A tryptophan on a loop between helices is the most distinctive residue of this site, which lies on a bacterial tetratricopeptide repeat protein. Every structure and binding effect described here is computed, and none is measured.

Target sequence: MKRMAILYGFLIGFVFLTGCTNKHYKNHYDLGKWYSDKGLVNEAILEFKAATRSDPNQYEAHLQLAIAYTKKGWYEYAIKEAETAFDLHPSDETYKLIQVIRDKRSLLPFEESINAEK

Starting minibinder sequence: DDDDDDEEIQFMLRRAARIIIYYLERKQGGGGGDTAYAAFDADDLDEADRRVYADYDYDEMIKLLRLVAQAVSDTDDPVVKKLLKLLMAAASQ

This is the structural model for those sequences.
Amino acid sequence: MKRMAILYGFLIGFVFLTGCTNKHYKNHYDLGKWYSDKGLVNEAILEFKAATRSDPNQYEAHLQLAIAYTKKGWYEYAIKEAETAFDLHPSDETYKLIQVIRDKRSLLPFEESINAEK
Amino acid sequence: DDDDDDEEIQFMLRRAARIIIYYLERKQGGGGGDTAYAAFDADDLDEADRRVYADYDYDEMIKLLRLVAQAVSDTDDPVVKKLLKLLMAAASQ
């Protein structure tokens, strides 16, 4: 069976279905948590980003986004979101997350320099 | 309820379609552009979005589709049911 046929079939069916419905949905944070609980970090990032676009002041979305970026090893993105979460909701949790990410990032610049030379 | 479930299911399907479109453009040598999908979704992609989309391979896309299929298994929509059957058959191979 051709793997691509499944993807094209799903896409064709999906385009038909979504062309008839309202595509604005404000439950992005809950969907992000669902994906995160399933281990789908990439999908969780996309939904948490959508949540921050819908409500930039929801610190929980920024916090979860920072955690998801940290799991990816994308510490520059992670620290920005963690700092935003702390600015919105100062707490031991948000503060400790910033420190954890900073520690991990201090190791990463060395690794990035090595990868950039290769 | 039913309305909340329908909206969530459609949103999950829309996200999955976006990921599939991006993957297919890459496989056809599109260089990760978002030409067709930009017209479909209308959202601007930032660098983090593009890194996320570029991280998909076929196995991750099938994993996503399998989970979406599980979430929508109660649907009465015959198109979705046909897609679910095809996905489940492919996943068993």

Each step makes substitutions in the template, the best binder so far. Numbered positions always belong to the binder.

## Step 1: positions 13, 24 and 65

The substitutions L to T at position 13, L to A at 24 and L to F at 65 are predicted to weaken binding. The template's leucines touch target F14, M4, L7, Y8 and F10. The variant has no reliable pose, but the smaller side chains plausibly cover less of this hydrophobic surface.

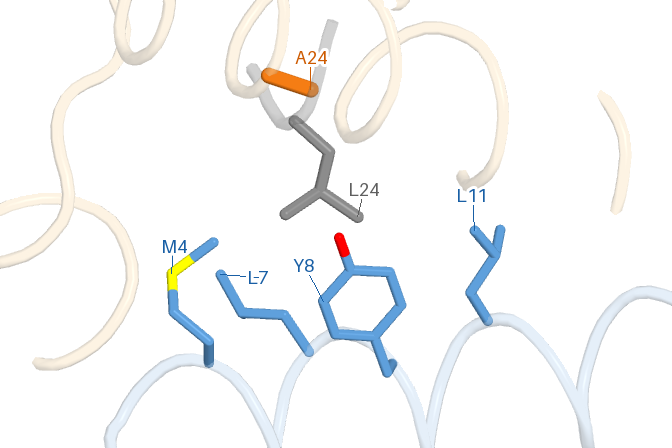
L to A at position 24, overlaid on the earlier pose near target M4, L7, Y8 and L11, with the old side chain gray, the new one orange and the target's residues blue. The close-ups each come from a single predicted structure, whose polar contacts are dashed; the description keeps to bonds found in a majority of the models.

## Step 2: positions 7, 21 and 51

With E to A at position 7, I to M at 21 and R to I at 51, the design is expected to be a weaker binder. Binder I21 rests on target L11, and binder R51 on target W74 and Y77. Isoleucine lacks arginine's reach and polar tip, although the new placement is too uncertain to establish a cause.

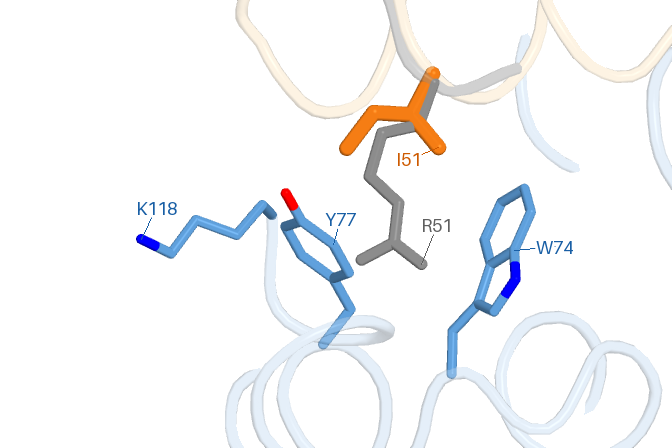
R to I at position 51, beside target W74, Y77 and K118.

## Step 3: positions 49, 64 and 77

Combining D to W at position 49, L to R at 64 and D to L at 77 is expected to hurt greatly. Tryptophan cannot keep the salt bridge from binder D49 to target K49, and arginine puts a charge where leucine lies against target E43. Either may matter, as no dependable pose emerges.

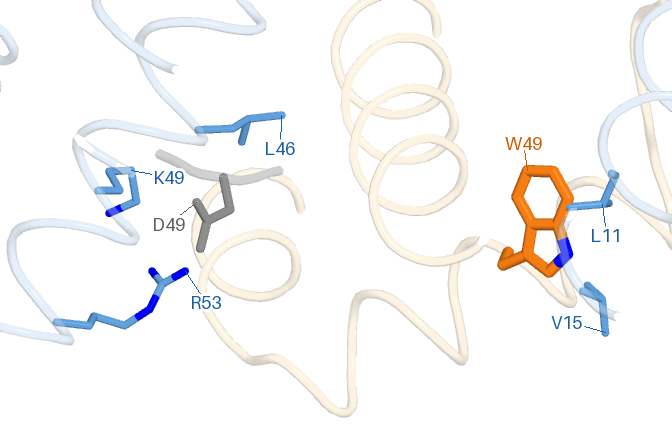
D to W at position 49, overlaid on the earlier pose near target L46, K49 and R53.

## Step 4: positions 11, 17 and 19

F to L at position 11, A to P at 17 and I to F at 19 are together predicted to weaken binding, and leave the pose unresolved. In the template, binder F11 spans target Y25, H28, L31 and E47, while binder I19 meets target L46. Losing the ring may cost packing, and proline may distort the first helix.

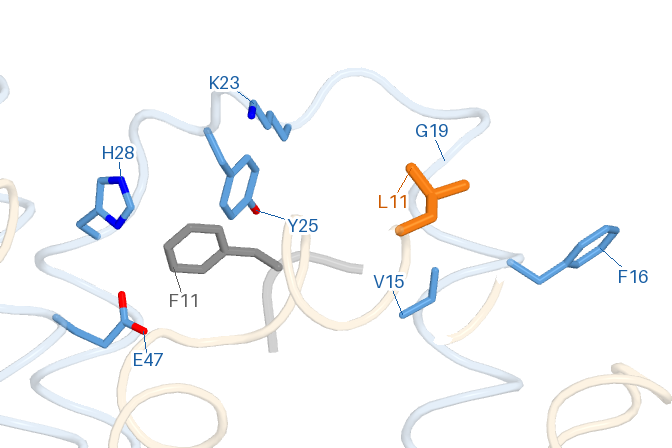
F to L at position 11, overlaid on the earlier pose near target Y25, H28 and E47.

## Step 5: positions 43, 64 and 83

Changing D to M at position 43, L to E at 64 and L to G at 83 is expected to hurt. The variant cannot be placed with confidence. Glutamate at 64 could repel target E43, and glycine at 83 removes the side chain that touches target F10.

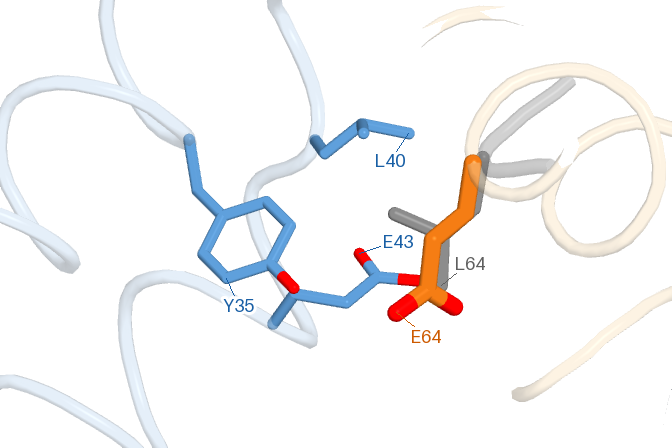
E in place of L at position 64, near target Y35, L40 and E43.

## Step 6: position 56

Y to I at position 56 is predicted to strengthen binding greatly, and the variant becomes the template. Tyrosine lies against target N42 and E43 and hydrogen-bonds to the latter, whereas isoleucine touches only N42. The binder shifts: its R14 gains target V15 and G19, and its F11 gains target N27, while contacts with target R3, L7 and L40 are lost. The smaller loop residue may allow a better overall fit, worth more than the hydrogen bond.

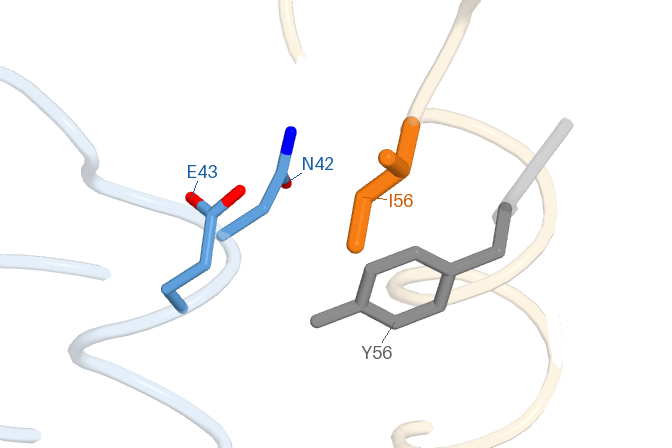
Y to I at position 56, beside target N42 and E43.

## Step 7: positions 12, 52 and 83

A much weaker binder is expected from M to Y at position 12, V to M at 52 and L to I at 83. Binder M12 touches target L31 and W34, and binder V52 sits among target N42, I45, L46 and W74. Larger residues may crowd these spots, though no trustworthy pose is available to show it.

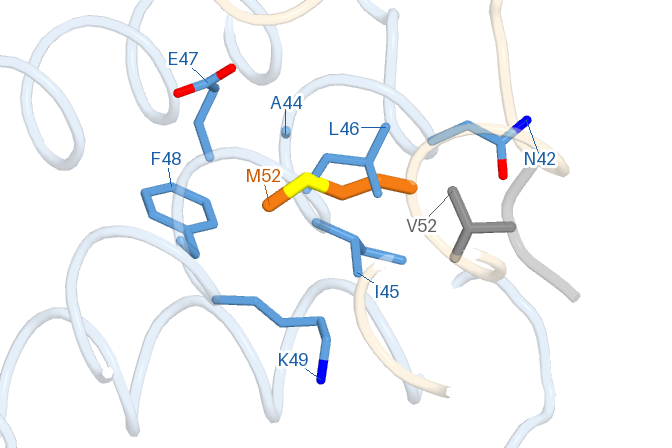
V to M at position 52, overlaid on the earlier pose near target N42, I45 and L46.

## Step 8: positions 8, 51 and 61

E to V at position 8, R to E at 51 and M to I at 61 are expected to help, and all three are carried forward. Positions 8 and 61 have no lasting target contact before or after. Glutamate at 51 keeps arginine's contacts with target W74 and Y77, adds a hydrogen bond to Y77 and reaches target K118. An acid suits that lysine, but the gain belongs to the set, which also loses the salt bridge from binder D49 to target K49.

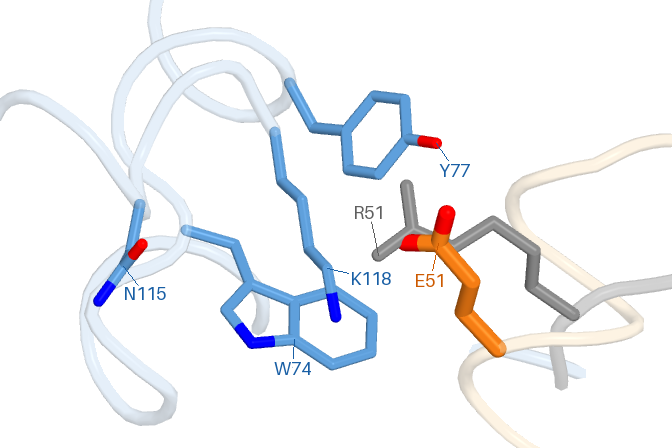
R to E at position 51, among target W74, Y77 and K118.

## Step 9: positions 49, 60 and 79

Substituting D to M at position 49, E to Y at 60 and V to Y at 79 is predicted to weaken binding sharply. Methionine forfeits the salt bridge that binder D49 now makes with target R53. The tyrosines may be too bulky where glutamate hydrogen-bonds to target N42 and valine meets target F14, but the pose is undetermined.

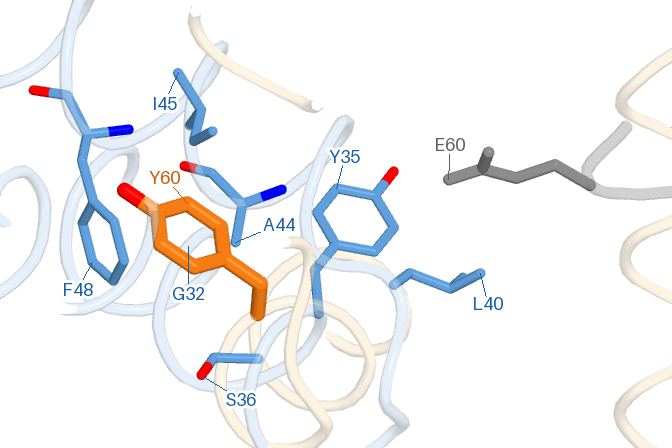
E to Y at position 60, overlaid on the earlier pose near target Y35, L40 and I45.

## Step 10: positions 12, 21 and 60

M to I at position 12, I to R at 21 and E to N at 60 are expected to leave binding about the same, so the template stands. Asparagine at 60 keeps the hydrogen bond to target N42 and replaces a like-charge approach to target E43 with another hydrogen bond. Losses in the shifted pose may offset this: position 12 leaves target L31, and binder V79 leaves target F14. Position 21 makes no stable contact either way.

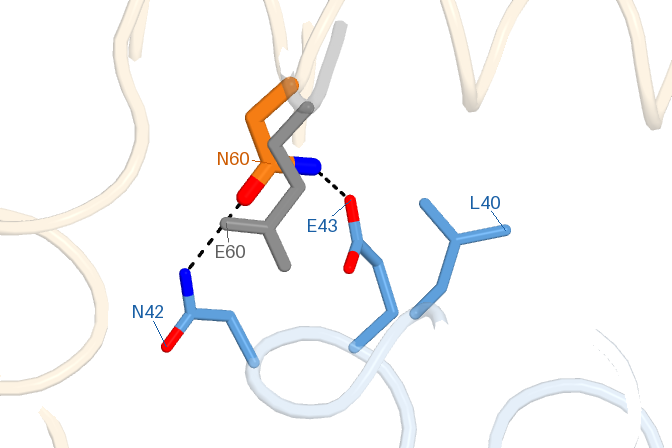
E to N at position 60 near target N42 and E43, with the old binder overlaid on the new pose.

## Step 11: positions 15, 46 and 51

The set of R to Y at position 15, D to E at 46 and E to L at 51 is expected to hurt severely. Tyrosine cannot form the salt bridge from binder R15 to target E47, nor leucine the hydrogen bond to target Y77. The longer acid at 46 may also pair less well with target K49. Without a credible pose, these remain conjectures.

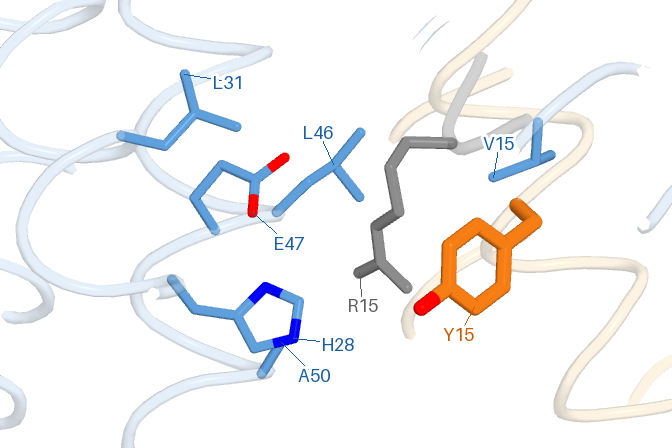
R to Y at position 15, near target H28, L31 and E47.

## Step 12: positions 11, 19 and 79

With F to K at position 11, I to A at 19 and V to R at 79, the design is expected to be a far weaker binder. Lysine keeps target L31 but trades N27 and H28 for Y25. Alanine loses target E43 and L46, and arginine leaves target F14, only grazing F16. As the pose moves, binder R15 also loses packing on target H28, L31 and E47. The removed hydrophobic side chains probably help seat the binder.

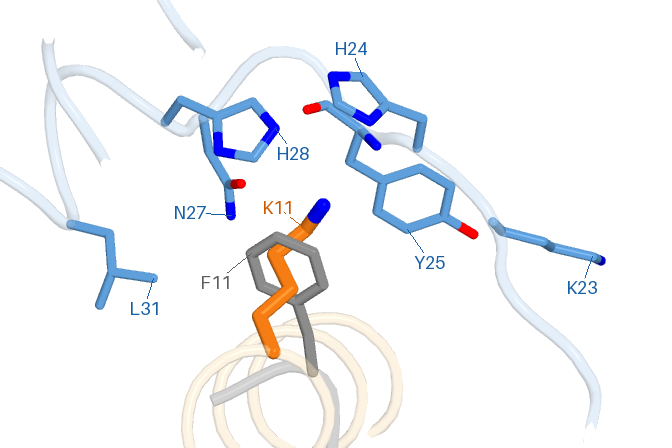
F to K at position 11 near target Y25, N27, H28 and L31, with the old binder overlaid on the new pose.

## Step 13: positions 60, 67 and 83

E to N at position 60, L to I at 67 and L to V at 83 are predicted to strengthen binding, giving a new template. Asparagine again hydrogen-bonds to target N42 and E43. Isoleucine adds target L40 to W34 and K38, and valine moves from target L7 and L11 to F14. In the shifted pose, binder K63 hydrogen-bonds to the backbone of target G39. Since step 10 includes the same asparagine without net gain, its companions probably matter.

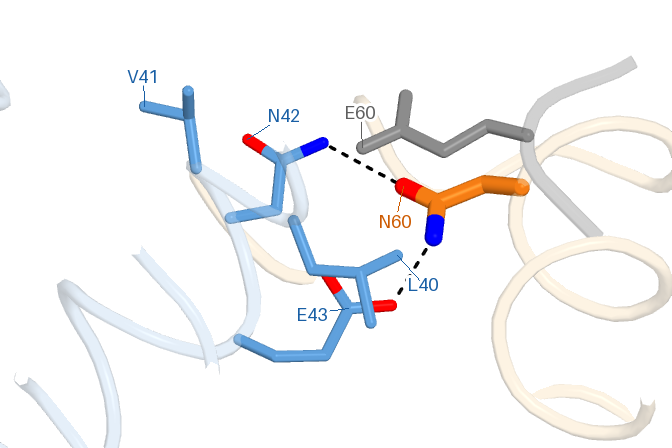
E to N at position 60, beside target L40, N42 and E43.

## Step 14: position 87

L to F at position 87 is expected to hurt, so leucine stays. The ring exchanges target L11 for I6 and F10, and binder K82 loses its contact with that F10. The bulkier residue may disturb the local packing, despite distant gains at target Y25 and K26.

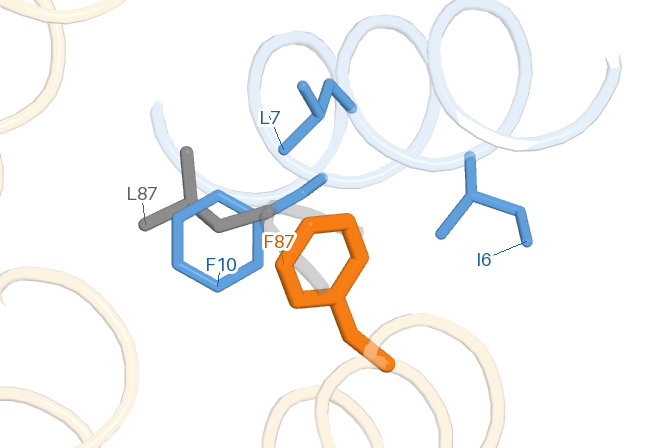
L to F at position 87 near target I6, L7 and F10, with the old binder overlaid on the new pose.

## Step 15: positions 11, 63 and 83

F to P at position 11, K to R at 63 and V to L at 83 are predicted to weaken binding markedly. Proline loses target N27 and H28 while touching Y25 and L31, arginine drops the hydrogen bond to target G39, and leucine leaves target F14. The pose shifts and binder R15 again parts from target H28 and L31, suggesting that the ring at 11 helps hold it there.

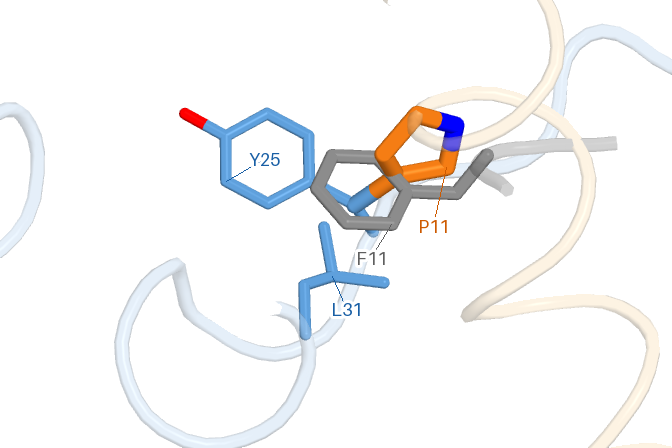
F to P at position 11 near target Y25 and L31, with the old binder overlaid on the new pose.

## Step 16: positions 14, 64 and 67

R to E at position 14, L to R at 64 and I to F at 67 are expected to yield a much weaker binder, whose placement is uncertain. Binder R14 hydrogen-bonds to target T18 and the backbone of target F14, a donor role that glutamate cannot fill. Binder L64 touches target Y35, L40 and E43, next to binder I67, and added charge or bulk may disrupt this patch.

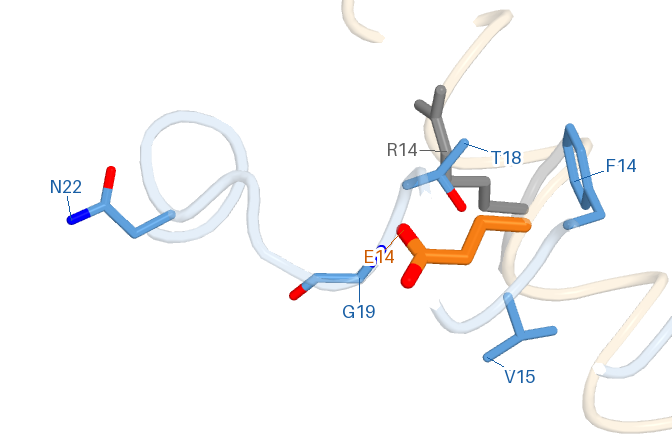
R to E at position 14, near target F14, V15 and T18.

## What the target wants

The best design is the template from step 13, which has a confidently modelled interface and is expected to be a far stronger binder than the start.

Final sequence: DDDDDDEVIQFMLRRAARIIIYYLERKQGGGGGDTAYAAFDADDLDEADREVYADIDYDNIIKLLRIVAQAVSDTDDPVVKKVLKLLMAAASQ

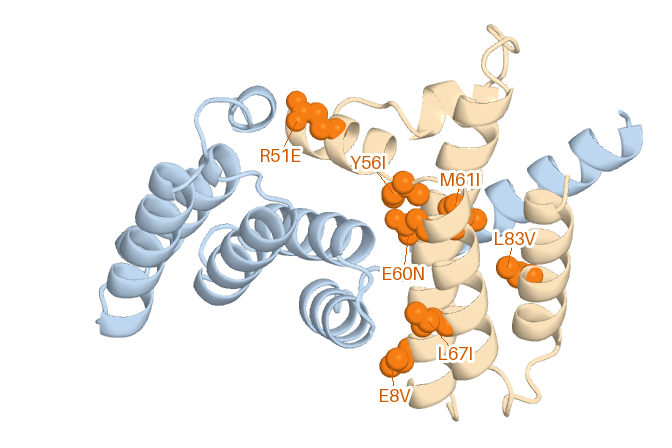
The final complex, with the target pale blue, the binder pale orange and side chains that differ from the start as orange spheres.

The predictions favor an aromatic ring at position 11 against target H28 and L31, and aliphatic residues at 19 and 52 around target L46, at 64 and 67 on target L40, and at 79, 83 and 87 along target L11 and F14. Among the polar contacts, they favor arginine at 14 and 15 for target T18 and E47, acids at 46, 49 and 51 for target K49, R53 and K118, asparagine at 60 for target N42 and E43, and lysine at 63 for the backbone of target G39.

The clearest preferences, each tested alone, are isoleucine over tyrosine at 56 and leucine over phenylalanine at 87. The rest come from grouped substitutions and are less certain. They argue against proline in the first helix, charge at 11, 64 or 79, extra bulk at 52, and hydrophobic replacements for the acids at 49 and 51.